The target was a small bacterial protein that binds the peptide PqqA. Its sequence: MRAEETDVPRLPRGVKLKYDQVRERHVLLAPERAFDIDETAAAVLELVDGQRTCGQIVDALALRFDEKREVIADDVRDMIGDLIARRVIER

The binder began as this 117-residue nanobody: QLQLVESGGGLVQAGGSLRLSCTASGSTWVMGWFRQGPGKEREFVAYIPKLLSRTYYADSVKGRFTISRDNAKNTLYLQMNSLKSEDTAVYYCAAGTLFTKDDADVWGKGTRVTVSS

The target's site combined a helical face (T40, A41, I72, M79, L83) with a strand carrying F35 and D36. Acidic D38, E39, D75 and D82 lined it, along with basic R86. Numbering runs sequentially along each chain, not by an antibody scheme. All structures and effects here are computed predictions, untested by experiment.

## Mutant 1: D105Y

D105, late in the binder's CDR3, formed a salt bridge with target R86 but sat near like-charged D82. Tyrosine was predicted to weaken binding, and no reliable pose emerged. The bridge probably outweighed the repulsion.

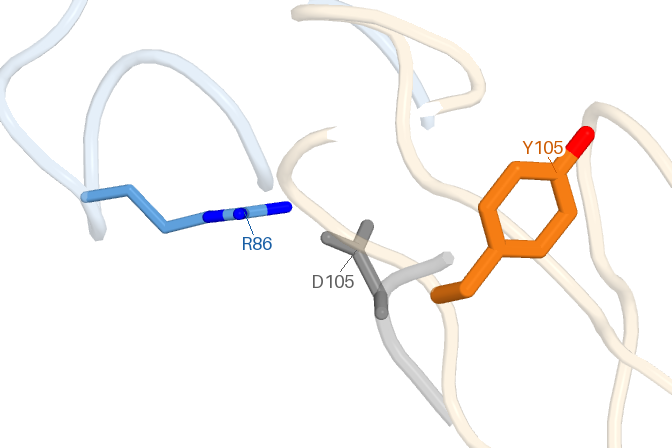
D105Y laid onto the earlier pose near R86, with the old side chain gray, the new one orange and the target blue. Only one of the repeated predictions is pictured each time, with dashes for its possible hydrogen bonds; the description keeps to bonds found in a majority of the models.

## Mutant 2: P49V

P49, in CDR2, rested against target D38 and T40. Valine was predicted to boost binding greatly, making this the current lead. V49 touched only D38; binder Y56 traded its hydrogen bond to E39 for contact with D38, and binder T100 reached F35. Removing proline's backbone constraint may have let the loop settle better.

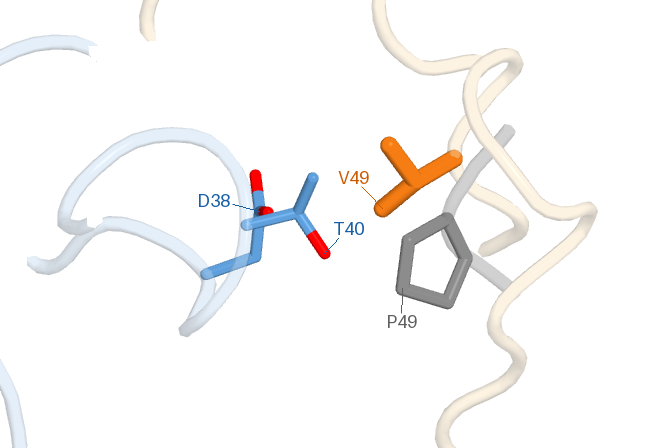
P49V beside target D38 and T40.

## Mutant 3: V49K/L51Y/K101Y

V49 touched target D38, L51 lay against T40, I72 and D75, and K101 sat near like-charged R25. The mutant was expected to be a much weaker binder and could not be placed reliably. Larger side chains may have crowded CDR2, though no single mutation could be blamed.

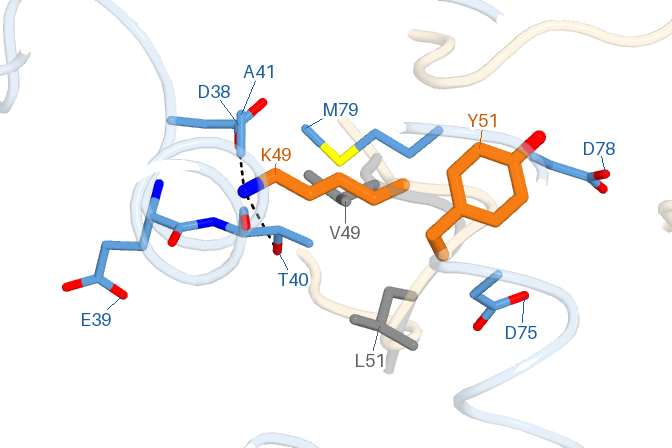
L51Y and V49K amid target residues including D38, T40 and D75.

## Mutant 4: D102T

D102, in CDR3, had no lasting contact with the target. Threonine was predicted to diminish binding. It found no partner either, so the contacts left this result unexplained.

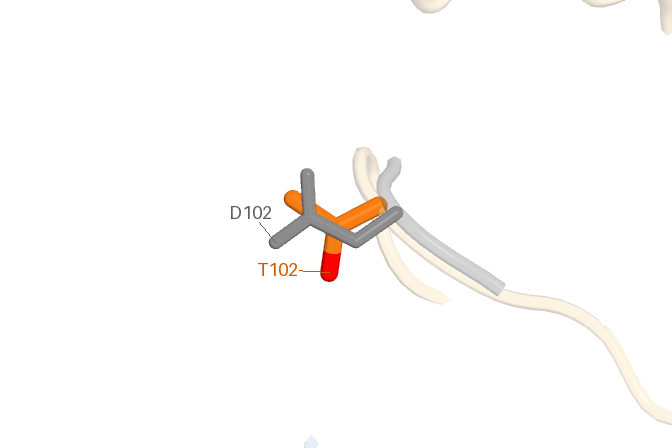
D102T, with no target residue near enough to draw.

## Mutant 5: W29F

In CDR1, W29 hydrogen-bonded to target D38 and covered T40, A41, V44, D75 and M79. Phenylalanine was predicted to weaken binding sharply, leaving the pose uncertain. This particular lead apparently depended on the indole's breadth or its hydrogen bond.

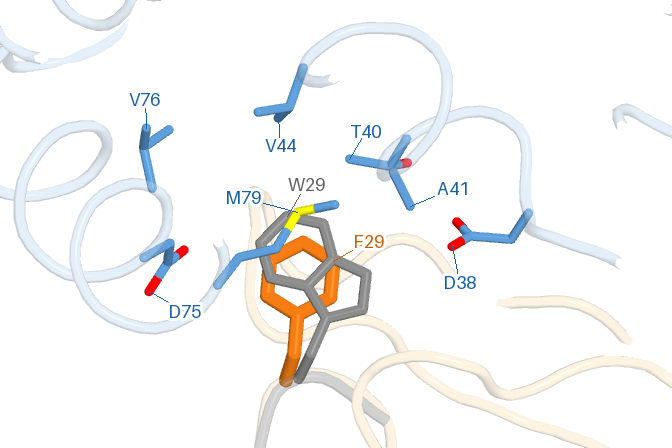
W29F among target residues including D38, A41 and M79.

## Mutant 6: V49Y/Y56I/T100V

V49 and Y56 both leaned on target D38, while T100 met F35 and D36. This combination was expected to be a weaker binder. Y49 kept D38, but I56 and V100 had no stable partners. Those losses may have outweighed new contacts from binder L51 and L98 to F65 and I37.

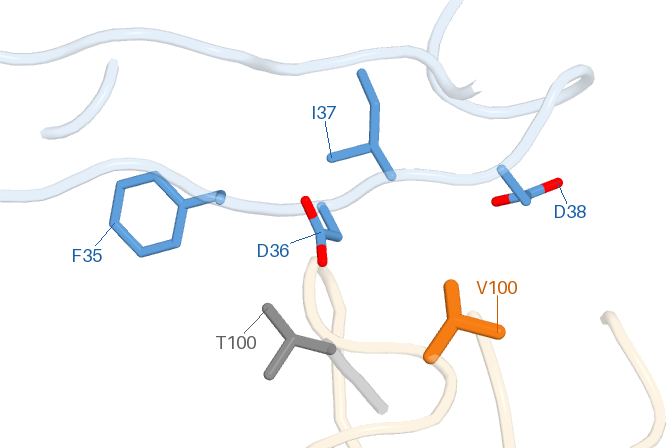
T100V near target F35, D36, I37 and D38.

## Mutant 7: L52E/T100Y

L52, in CDR2, touched target F65, and T100 lay along F35 and D36. Together the mutations were predicted to diminish binding severely. E52 stayed against F65, Y100 met A34 and F35, and binder R54 lost its salt bridge to E39. A carboxylate against a nonpolar ring, or extra bulk at the strand, could have been responsible.

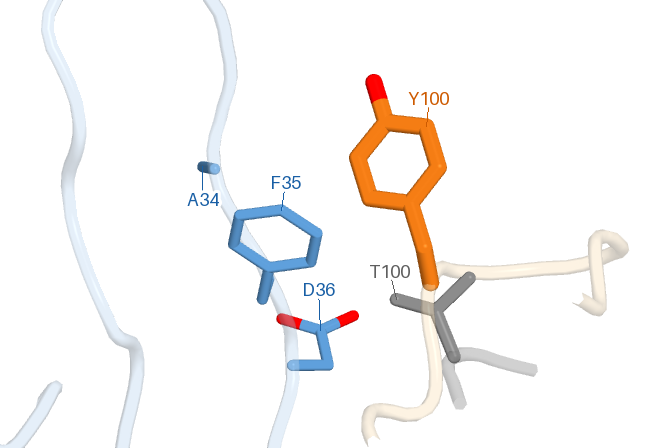
T100Y beside target A34, F35 and D36.

## Mutant 8: W29F/R54I

W29 spanned the target's helical face and bonded to D38, while R54 in CDR2 paired with E39. The double mutant was expected to be a far weaker binder. As with W29F alone, no dependable pose emerged, so the effect of R54I was unclear.

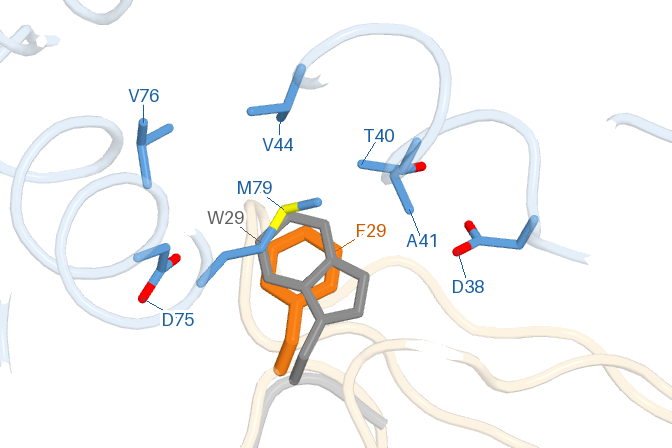
W29F with target residues including D38, T40 and D75.

## Mutant 9: L98F

L98, in CDR3, nestled among target F35, L83, R86 and V88. Phenylalanine was predicted to weaken binding. The ring additionally reached target L28 and I37, but binder Y47 and Y56 lost D38, and L51 lost I72. Accommodating it probably shifted the rest of the interface.

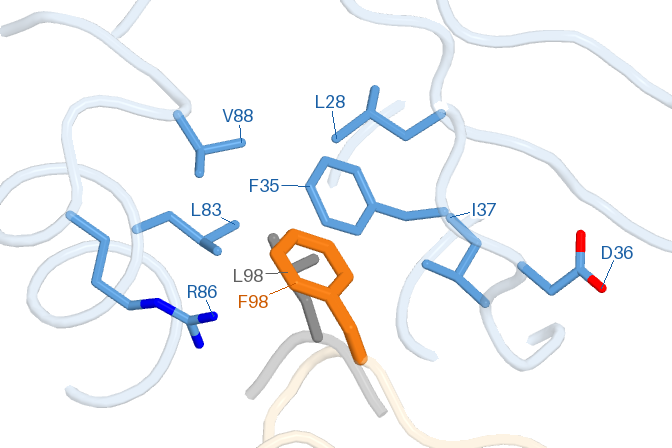
L98F among target residues including L28, F35, I37 and L83.

## Mutant 10: L98D

Aspartate replaced the same leucine, between target F35 and L83. It was predicted to diminish binding drastically, and the binder's placement became uncertain. Burying a charge in this largely hydrophobic pocket was probably costly, even with R86 nearby.

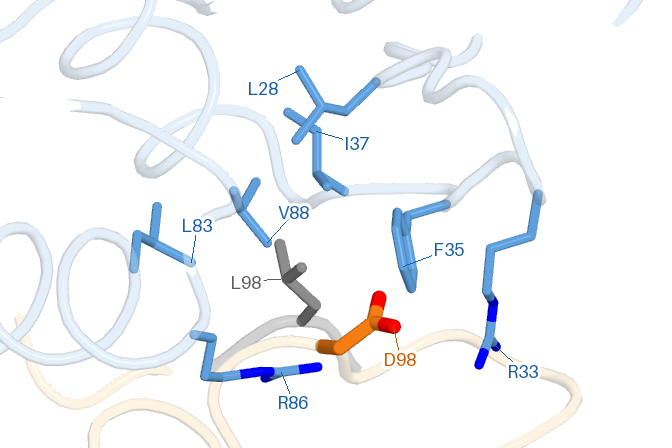
L98D laid onto the earlier pose, near target F35, L83 and R86.

## Mutant 11: L51D/Y56S

L51 contacted target T40, I72 and D75, and Y56 touched D38. A much weaker binder was expected from this pair, which yielded no trustworthy pose. Aspartate likely sacrificed hydrophobic contact and repelled D75, while serine removed an aromatic surface.

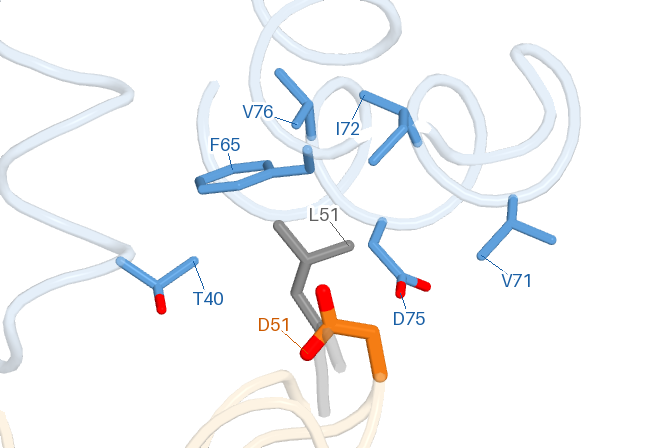
L51D laid onto the earlier pose, near target T40, I72 and D75.

## Mutant 12: T28P/T100S

T28, in CDR1, had no stable partner, while T100 touched target F35 and D36. The pair was predicted to strengthen binding greatly, and joined P49V in the current lead.

P28 also lacked a partner, but S100 hydrogen-bonded to D36. Binder V30 gained D38, V49 moved from D38 to T40, L51 exchanged D75 for V76, and R54 lost its bridge to E39. A stiffer CDR1, the new bond or both may have helped.

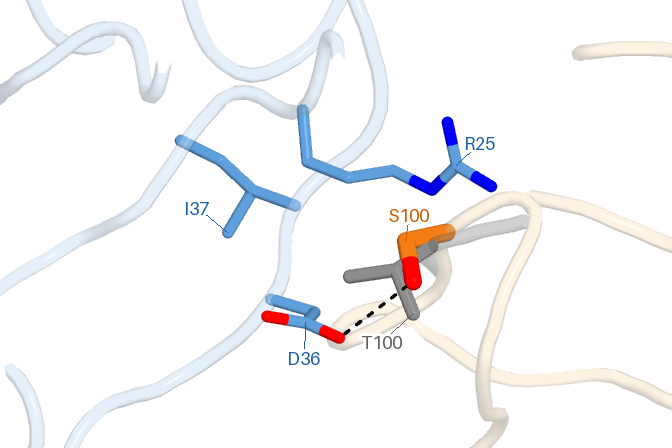
T100S near target R25, D36 and I37, with the old binder laid onto the new pose.

## Mutant 13: V49L/F99L/D102R

In this lead, V49 touched target T40, F99 made backbone hydrogen bonds with D36 and D38, and D102 formed salt bridges with R23 and R25. The mutations were predicted to weaken binding severely, with no reliable pose. Reversing a charge beside two target arginines was one plausible cause.

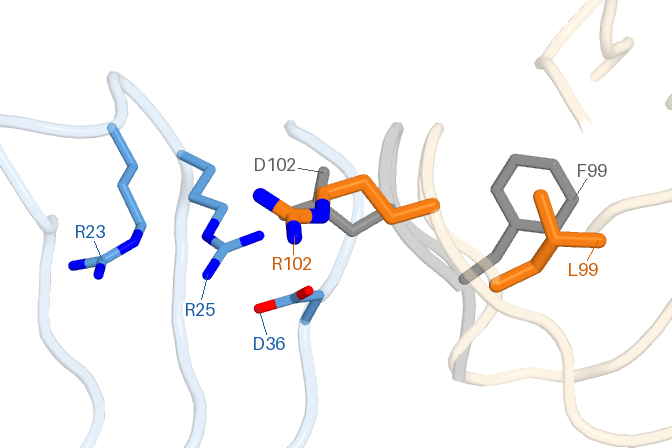
D102R and F99L near target R23, R25 and D36.

## Mutant 14: W29F/R54I

This pair returned on the newer lead, where W29 retained its contacts and R54 hydrogen-bonded to target T40. Predicted binding was essentially unchanged, and the current lead stayed. F29 touched T40, A41 and M79 without the D38 bond, while I54 only grazed T40. Evidently T28P/T100S had made the interface less dependent on the replaced side chains.

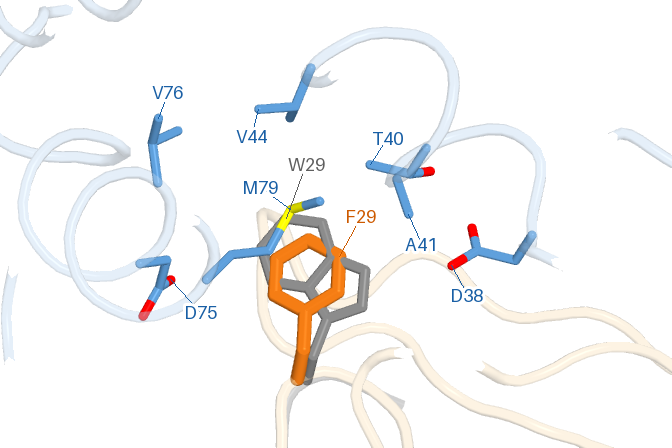
W29F facing target residues including T40, A41 and M79.

## Mutant 15: K50R/L98I/K101P

K50 formed salt bridges with target D75 and D78, L98 touched F35, L83 and R86, and K101 leaned on R25. The mutant was expected to be a far weaker binder. R50 kept both bridges but approached target R2, I98 left F35 and R86 for I37, A41 and M79, and P101 lost R25. Repulsion, altered pocket fit or a constrained CDR3 could each have contributed.

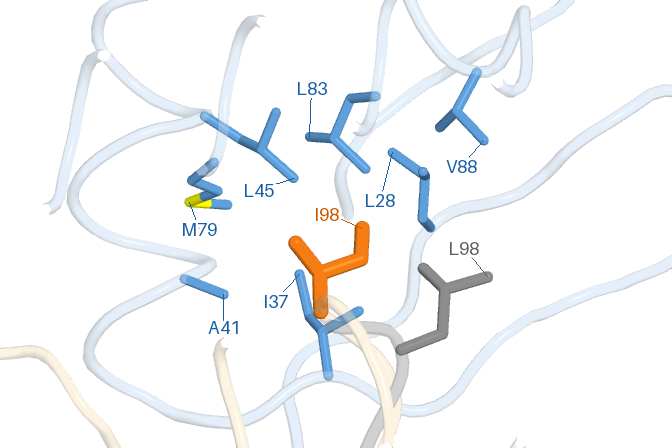
L98I among target residues including I37, A41, M79 and L83.

## Mutant 16: F99W/S100T

F99's backbone bonded to target D36 and D38, and S100 also bonded to D36. These mutations were predicted to diminish binding. W99 kept only the D36 bond, while T100 lost its bond and touched F35. CDR3 probably paired less well along the target strand.

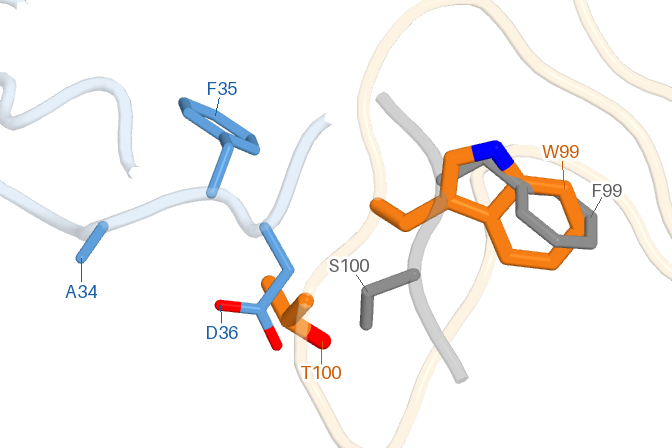
S100T and F99W near target A34, F35 and D36, with the old binder laid onto the new pose.

## Mutant 17: W29F/V30I/D102T

W29 covered the helical face and, like V30, contacted target D38; D102 paired with R23 and R25 but sat near acidic D36. The trio was predicted to boost binding and was carried into the current lead.

F29 touched only A41 and M79, I30 kept D38, and T102 hydrogen-bonded to D36. Binder Y47 and Y56 gained hydrogen bonds to D38 and E39, though F99 lost its bond to D36. New bonds and reduced repulsion may have repaid the lost salt bridges, but no mutation could be credited alone.

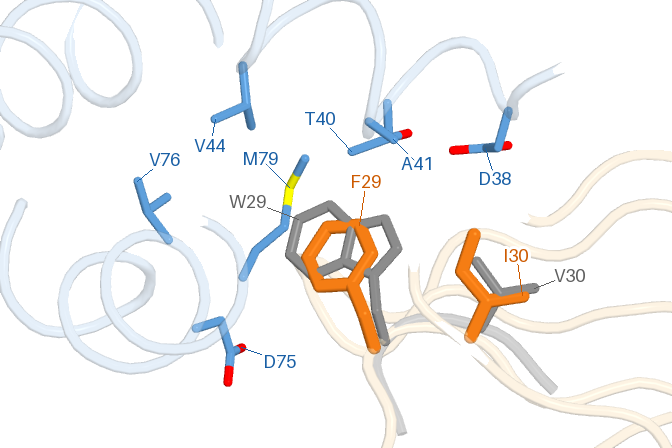
W29F and V30I near target residues including D38, A41 and M79.

## Mutant 18: L98V

L98 now lay against target F35 and L83. Valine was predicted to weaken binding greatly. It kept only F35, probably being too short to span the pocket.

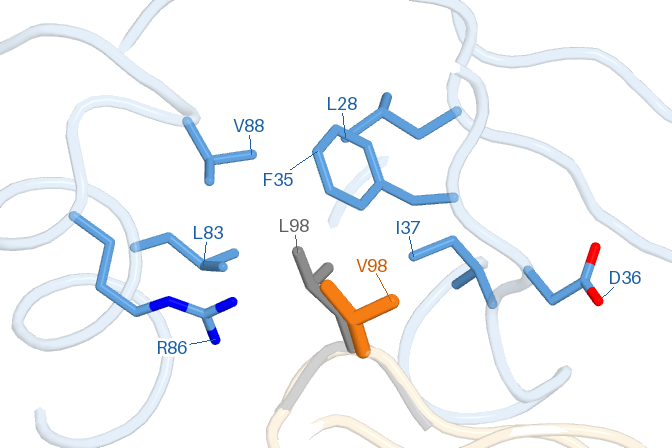
L98V among target residues including F35 and L83.

## The best design and what the target favored

Mutant 17 was best overall. Carrying T28P/W29F/V30I/P49V/T100S/D102T, it was expected to be a much stronger binder than the starting nanobody, and its interface was modelled with confidence.

Its sequence: QLQLVESGGGLVQAGGSLRLSCTASGSPFIMGWFRQGPGKEREFVAYIVKLLSRTYYADSVKGRFTISRDNAKNTLYLQMNSLKSEDTAVYYCAAGTLFSKTDADVWGKGTRVTVSS

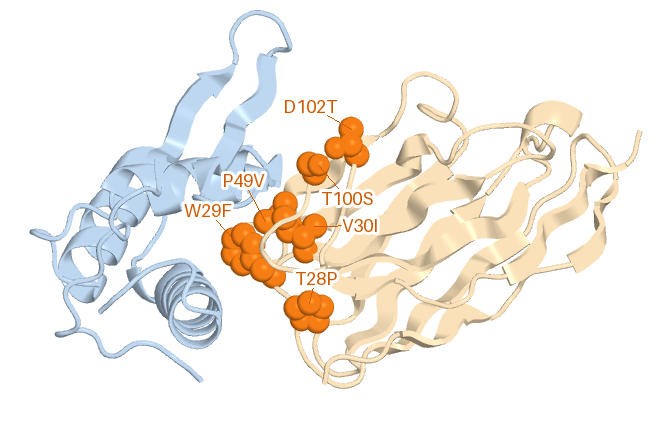
The final complex, with the target pale blue, the binder pale orange and side chains differing from the start as orange spheres.

The predictions favored hydrophobic anchors bordered by partners for the target's acids. Binder position 98 was clearest: leucine, against target F35 and L83, outperformed larger, shorter and charged replacements. L51, L52, T97 and an aromatic at 29 covered the helices, with phenylalanine at 29 tolerated only after T28P/T100S. Valine was preferred to proline at 49, and every combination with something larger there fared worse.

Around these anchors, the favored design placed small hydroxyl side chains at 100 and 102 beside target D36, and tyrosines at 47 and 56 beside D38 and E39. It kept the backbone bond from binder F99 to D38, and salt bridges from K50 to target D75 and D78 and from D105 to R86. The predictions argued against losing that last bridge, putting acids in place of the interface leucines, or adding bulk merely to gain contacts.